Minibinder substitutions against a notothenioid UPAR/Ly6 domain-containing protein

A methionine on a helix of the target, a UPAR/Ly6 domain-containing protein from Notothenioidei, lay where the two main binding elements of a 63-residue minibinder converged. It was touched by a tryptophan from the binder's first strand and by a phenylalanine and a leucine from the binder's helix. All complexes described here were modelled, so both structures and outcomes are predictions rather than measurements.

Target sequence: MHFITLILGTVLLNQAYSLECHCSQGSVCTNSKIECPSGQSCSSERHVSYSDGSKMSDVNLKGCALPERCVNRSMNLGVVQTLISSSCCTTKLCNSANAPEPVQSQRNGKSCFSCVGQTCTSSLACTGNQEFCYSASVTVDGQPIPVRGCVPKEMCQGHSSCCEGDLCNSASSTSAGLLLLMAPLLSLGLLS

Starting binder sequence: QKFEPYFFWPFSYEINGKTYSITAYVYEYEDDDDEETKKEKEELFEKNLKELIAFIIKFKKEQ

The two are predicted to dock like this:
């Protein structure tokens, strides 16, 4: 009974991790291969980053992915724009080819503030799945540097640095003051 | 590493023929995560993302 139970347990574990994929990093990546959890596909992604219109980074990653990650995506933080192409497949070791070089997605009708140096009044047209605005301060050599831009939902874990709504990523009180002025004007219109 | 990352934002540079890279990791919430665990995942992600952004800015300045 114990011996049979051990064998059955081993077989069930192997069936739960049935899809073998190529991988490029991670602690469970062994000899460039990984057993993907149930519900995940083999993935091949290409991440290309641009600064001032010049390519700064071009990285290929392989591993496992849930279906919702098998889409092209991007971010634009002004200082850097990153485009990601993603290819997924569902057969053993199918992700041997690199993903194609990503292309810029179309504008999605949303807009966010971006920074040029310390001035964060520039308007950035968001593209693709960049449905949130981002705002943070990072420290470089002891100096706080503001960062703002268009980001996808995946960069908004915890909501501490993201907001939803056009140009929502400003700390300025000017918008609140304008709304206070507009409210009296609307009241006058109703009286007429 | 305390949590398994779910999603990656890799960024790499080449300086004088050498490659440098940094990755921002995303940690998904699990259904049984308590509020303390969720906060820890959020803080770790934010820290990693800010380090990536700071690294990119520093690299630009040195070009």
């Amino acid at each position: 009974m114990h011996f049979i139970t051990l064998i059955l347990g081993t077989v069930l574990l192997n069936q739960a991790y049935s899809l073998e994929c190529h991988c490029s990093q991670g602690s469970v990546c062994t000899n460039s291969k990984i057993e993907c959890p149930s519900g995940q596909s083999c993935s091949s992604e290409r991440h290309v980053s641009y600064s001032d219109g010049s390519k700064m980074s071009d990285v290929n990653l392989k591993g496992c992915a849930l279906p919702e990650r098998c889409v092209n995506r991007s971010m634009n933080l002004g200082v850097v724009q990153t485009l990601i192409s993603s290819s997924c497949c569902t057969t053993k070791l199918c992700n041997s080819a690199n993903a194609p070089e990503p292309v810029q997605s179309q504008r999605n009708g949303k807009s966010c503030f971006s920074c040029v140096g310390q001035t964060c009044t520039s308007s950035l047209a968001c593209t693709g799945n960049q449905e949130f605005c981002y705002s943070a301060s990072v420290t470089v050599d002891g100096q706080p540097i503001p960062v703002r831009g268009c980001v996808p939902k995946e960069m908004c874990q915890g909501h501490s640095s993201c907001c939803e709504g056009d140009l929502c990523n400003s700390a300025s009180s000017t918008s609140a003051g304008l709304l206070l002025l507009m409210a009296p004007l609307l009241s006058l219109g109703l009286l007429s | 590493q305390k949590f398994e990352p779910y999603f990656f934002w890799p960024f790499s540079y080449e300086i004088n023929g050498k490659t440098y890279s940094i990755t921002a990791y995303v940690y998904e919430y699990e259904d049984d995560d308590d509020e303390e665990t969720k906060k820890e995942k959020e803080e770790l992600f934010e820290k990693n993302l800010k380090e990536l952004i700071a690294f990119i800015i520093k690299f630009k300045k040195e070009q």

Each step made substitutions in the best binder so far, called the baseline, and was compared with it. Only substitutions that improved on the baseline were carried forward.

In step 1, F7S+L49F improved the modelled interface. On the binder's strand, F7 had rested against target R69 and R73; serine kept the R69 contact and added a hydrogen bond to target E154. On the helix, the larger F49 retained leucine's contacts with target Y134 and M155 and also reached M75 and L77. Either the polar pairing or the fuller hydrophobic contact may have helped, but neither was tested alone. Both entered the baseline.

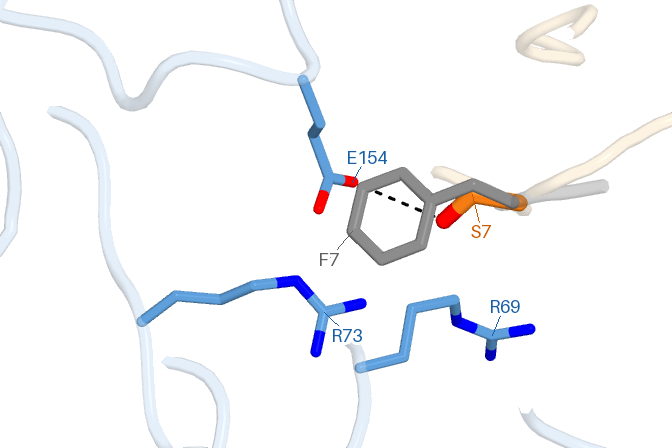
F7S beside target R69, R73 and E154, with the old side chain gray, the new one orange and target residues blue. The close-ups each come from a single predicted structure, whose polar contacts are dashed; the description keeps to bonds found in a majority of the models.

Step 2, S7R+Y27Q, left predicted affinity about the same. Arginine replaced the hydrogen bond to target E154 with a salt bridge, but brought its positive charge close to target R69, so attraction and repulsion may have cancelled. Binder Q27 lacked the tyrosine's backbone hydrogen bond to target Q157. Elsewhere, binder F3 reached target P37, and binder Y6 lost its backbone hydrogen bond to target R69.

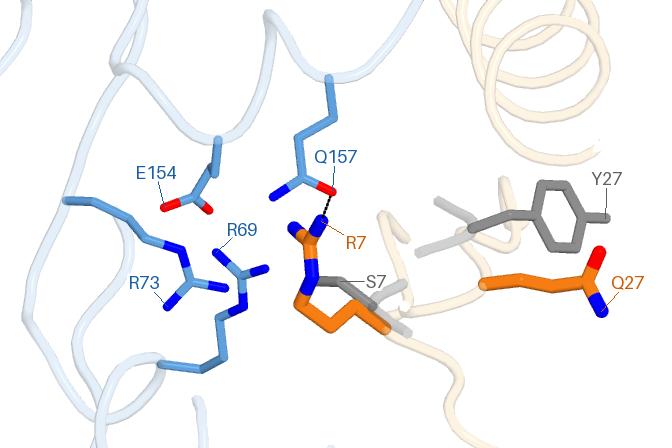
S7R+Y27Q with target R69, R73, E154 and Q157.

With S12Y in step 3, predicted binding was weaker. The strand kept its backbone hydrogen bond to target S57, and the new ring lay against target Q25, V59 and L61. However, binder F8 lost contact with target Q25, binder P10 with target V59, and binder Y6 gave up its backbone bond to target R69. The bulky ring probably displaced its neighbours from surface they already covered.

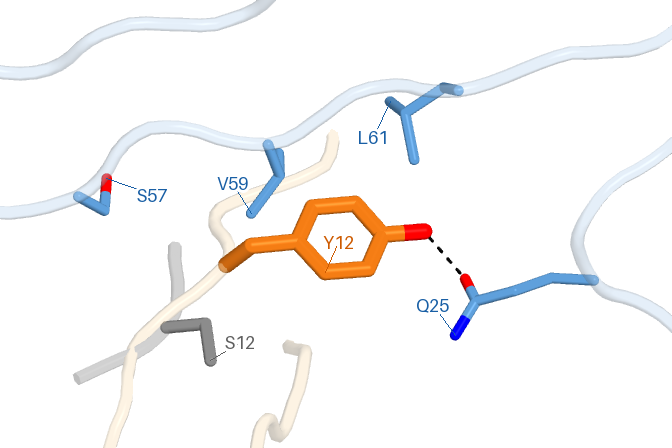
S12Y with target Q25, S57, V59 and L61.

K60H, step 4, scored level with the baseline. Near the end of the binder's helix, lysine had formed a salt bridge with target D52, hydrogen-bonded to S51 and the V79 backbone, and touched M56. The shorter, mostly neutral histidine kept only the S51 hydrogen bond and a contact with V79, suggesting that the salt bridge was dispensable.

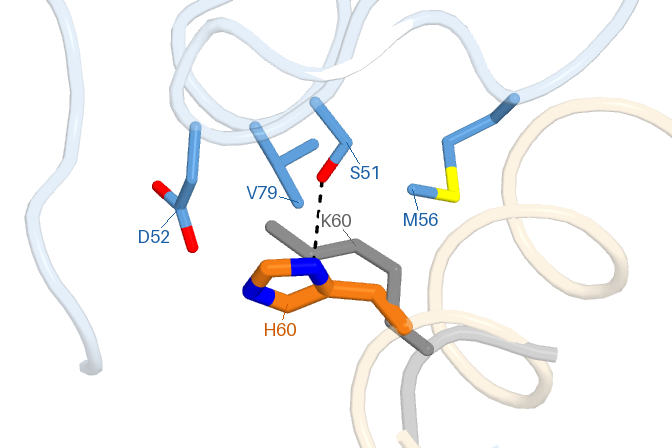
K60H with target S51, D52, M56 and V79.

In step 5, A54D+K60R made no appreciable difference to predicted binding. Aspartate, like alanine, only grazed target T139 and V140. Arginine reproduced lysine's polar interactions with target S51, D52 and V79, as suits another long cation, though not its M56 contact. Binder K58 lost its salt bridge to target D141, while binder V26 came against target E154.

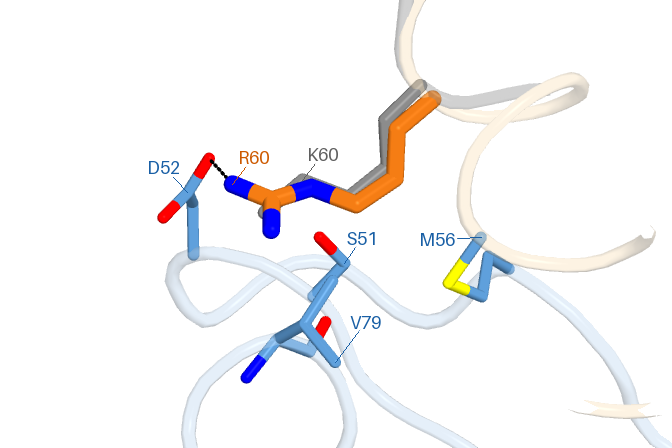
K60R with target S51, D52, M56 and V79.

Predicted affinity held steady with Y13W in step 6. The tyrosine on the binder's strand had only brushed target M56, and tryptophan found no lasting partner. Binder Y6 exchanged its backbone bond to target R69 for contacts with I34, P37 and C64, while the binder's helix lost touch with target Y134 at position 53 and with target I145 at position 57.

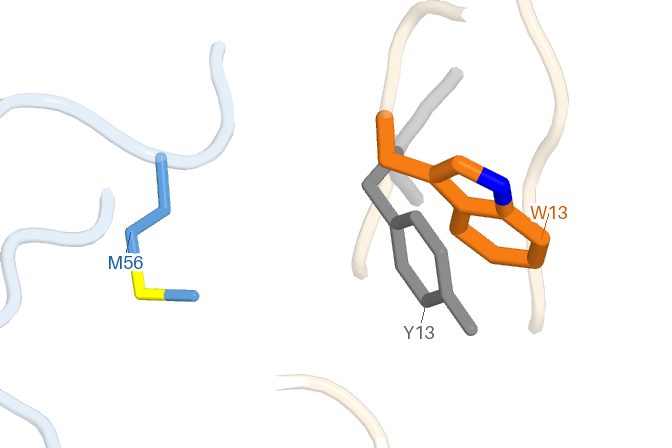
Y13W with target M56.

Step 7, Y13G, was predicted to boost binding. Glycine had the same marginal contact with target M56 as tyrosine, so the contacts did not explain the gain. Removing the ring may have let the strand settle in a way that neither aromatic residue allowed, although glycine usually destabilizes strands. G13 joined the baseline.

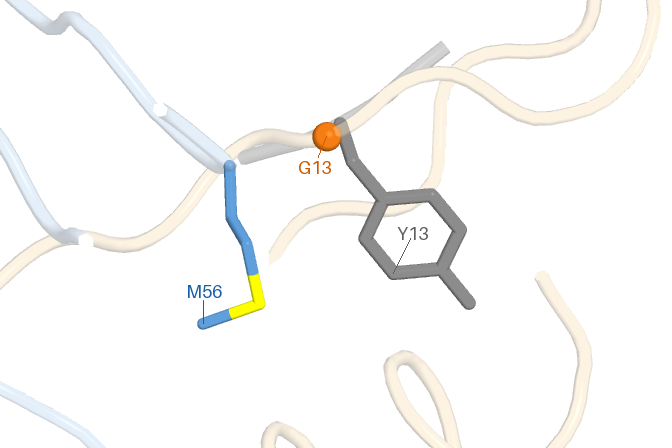
Y13G with target M56.

In step 8, I53R made the modelled interface deteriorate sharply. Isoleucine had projected from the binder's helix into a hydrophobic patch formed by target L77, Y134, V138 and V147. With arginine the binder could not be placed reliably, leaving no new contacts to interpret. The likely cause was the cost of burying a long, charged side chain where a compact, nonpolar one had fitted.

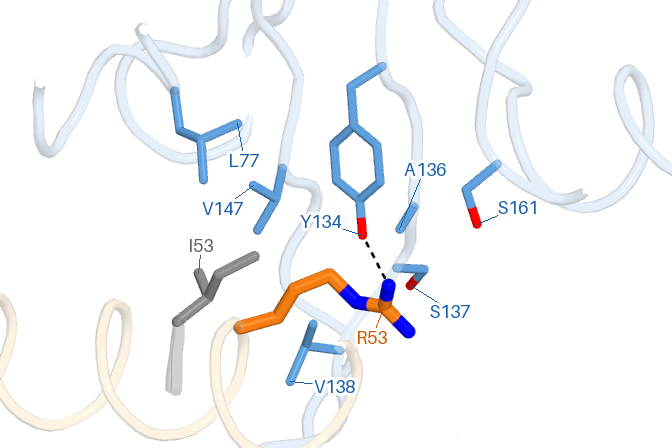
I53R with target residues including L77, Y134, V138 and V147.

K60R alone, step 9, scored about the same as the baseline. In this background, lysine hydrogen-bonded to target S51 and lay against M56. Arginine kept these interactions and added a contact with target V79 and a salt bridge to D52, while binder Y29 slipped off target Q157. As with histidine, pairing with D52 appeared to matter little.

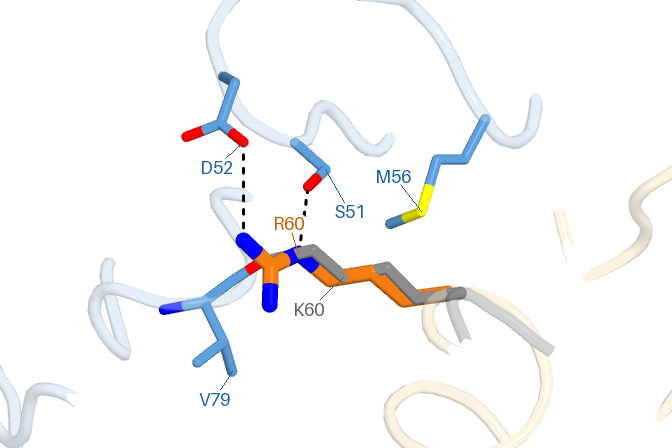
K60R with target S51, D52, M56 and V79.

Predicted affinity increased with F45N in step 10. Phenylalanine on the binder's helix had leaned on target M155, whereas the smaller, polar asparagine only skimmed target Q157. Binder K50 gained a contact with target A136, and binder Y29 lost its contact with target Q157. These changes offered no clear explanation, though shedding the ring may have let the helix seat more comfortably. N45 was carried forward.

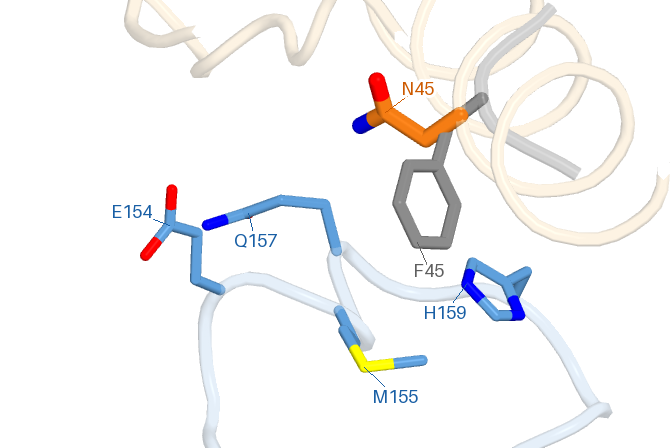
F45N with target E154, M155, Q157 and H159.

Step 11, E46S, neither improved nor worsened the modelled interface. Glutamate on the binder's helix had touched target H159 and hydrogen-bonded to S161; the shorter serine kept only the H159 contact. The bond may have been worth little because water competes for such polar groups.

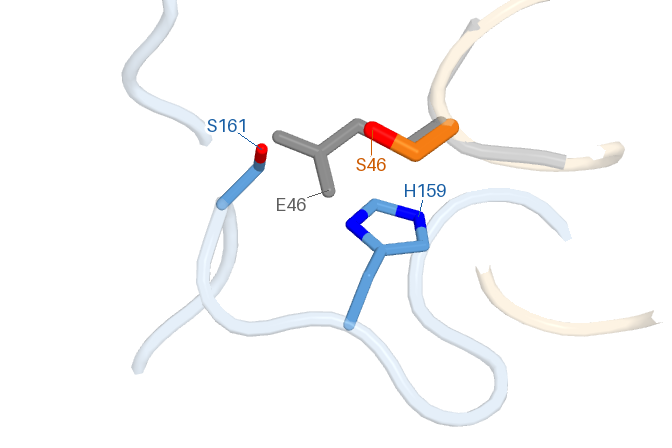
E46S with target H159 and S161.

With Y29D in step 12, predicted binding was essentially unchanged. This binder loop tyrosine was by then only just within reach of target Q157 and G158, and aspartate made no persistent contact. There was apparently little to lose.

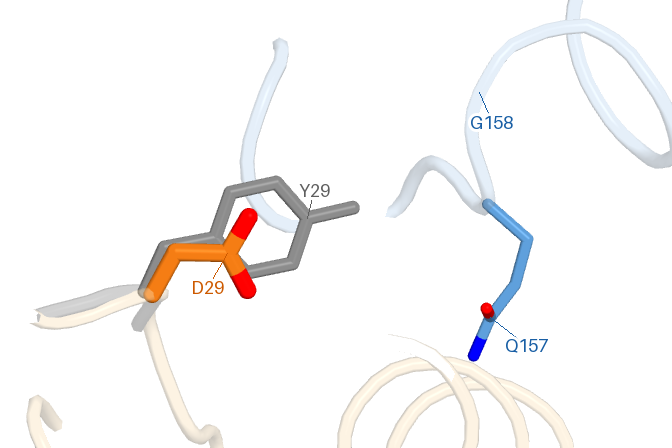
Y29D with target Q157 and G158.

In step 13, P10A scored on a par with the baseline. The proline ring had nestled against target H47, V59 and L61, whereas alanine made a backbone hydrogen bond to H47. Binder F8 moved from target Q25 to H47 and L61 and gained a backbone bond to R73, possibly compensating for the missing ring. Binder K50 lost its contact with target A136.

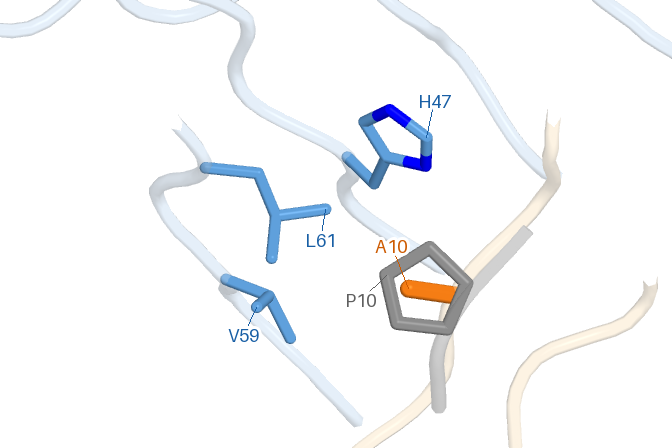
P10A with target H47, V59 and L61.

K50I, step 14, had no evident effect on predicted affinity. Lysine on the binder's helix had lain along target A136 and V138, and isoleucine retained V138. Lysine was probably contributing through its hydrocarbon stem, which a nonpolar side chain could replace.

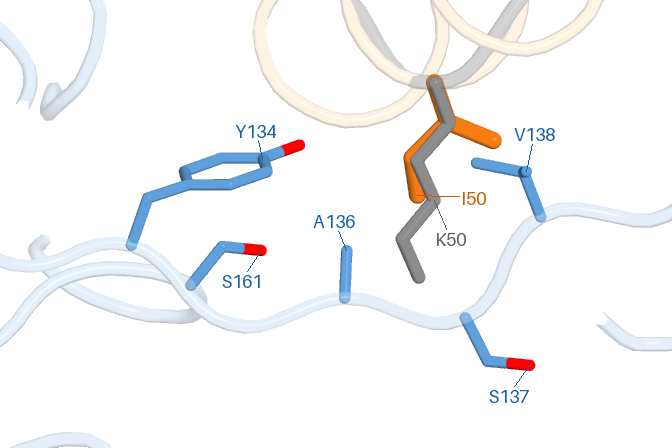
K50I with target Y134, A136, S137, V138 and S161.

Step 15, V26K, left predicted binding where it was. Valine on the binder's second strand had scarcely reached target E154; lysine lay against it without forming a salt bridge. Binder Y6 gained contacts with target V28, I34 and P37, while binder W9 lost those with target M75, T82 and I84, so gains and losses may have balanced.

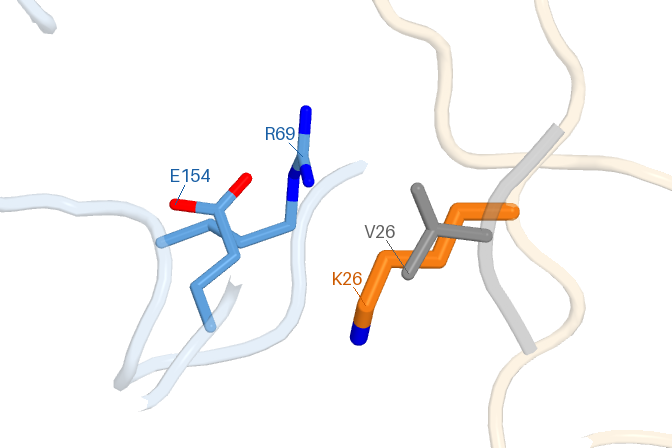
V26K with target R69 and E154.

In step 16, Y29F matched the baseline. Without the hydroxyl, the binder's loop ring settled against target Q157, where tyrosine had only fringed Q157 and G158. Together with Y29D, this suggested a position that tolerated very different chemistry.

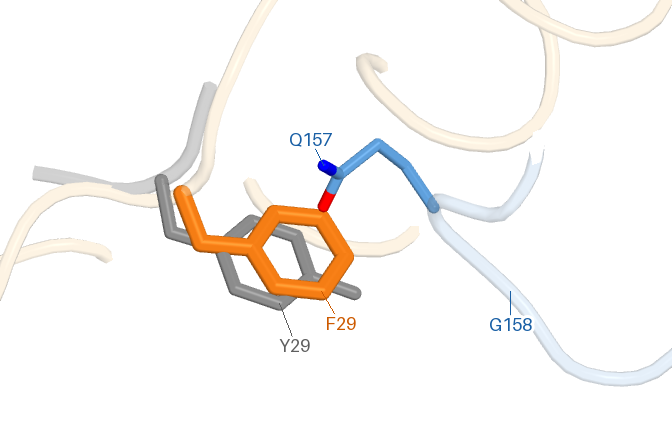
Y29F with target Q157 and G158.

Predicted affinity stayed much the same with Y6D in step 17. Aspartate gave up the ring's contacts with target L66 and R69 but preserved the backbone hydrogen bond to R69. That bond, which needs no particular side chain, may have sufficed at this end of the strand.

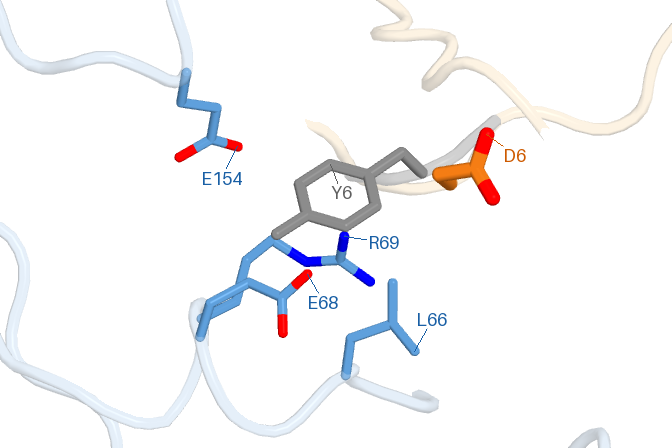
Y6D with target L66, E68, R69 and E154.

S12I, step 18, scored neither above nor below the baseline. Isoleucine kept serine's backbone hydrogen bond to target S57 and added a contact with V59. Unlike tyrosine on an earlier baseline, it cost its neighbours no contacts, perhaps because it is smaller and well suited to a strand.

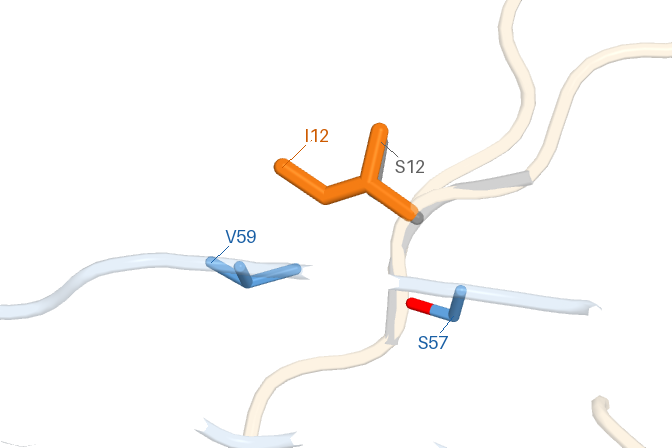
S12I with target S57 and V59.

The best design was the baseline set in step 10, carrying F7S+Y13G+F45N+L49F. It scored far above the starting binder, and its interface was modelled with confidence.

Final binder sequence: QKFEPYSFWPFSGEINGKTYSITAYVYEYEDDDDEETKKEKEELNEKNFKELIAFIIKFKKEQ

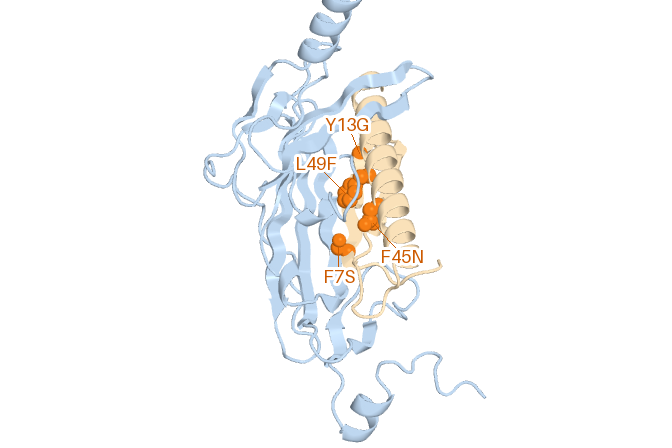
The whole final complex, with the target pale blue, the binder pale orange and the side chains that differ from the start as orange spheres.

Overall, the predictions favored a binder that covered the target's hydrophobic surface with both a helix and a strand. The clearest preference was at binder position 53, where nonpolar isoleucine suited target L77, Y134, V138 and V147. Binder I56 and I57 extended that face toward target V79, V80, V140 and I145. On the strand, binder W9 sat among target M75, T82, I84 and M155, and binder F11 lay against target M56. These contacts suggested aliphatic side chains at 56 and 57 and aromatic ones at 9 and 11, although none of these positions was varied.

The predictions also favored a small hydrogen-bonding serine at binder position 7, facing target E154, in combination with phenylalanine at 49 beside target M155. Glycine at binder position 13 and asparagine at 45 were preferred to the aromatic residues tried there, for uncertain reasons. Binder positions 6, 10, 26, 29, 46, 50 and 60 tolerated the alternatives tested, and added salt bridges brought no predicted gain. The things to avoid were a long, charged side chain at 53 and a bulky aromatic ring at 12, where serine or isoleucine kept the backbone bond to target S57 without apparent crowding.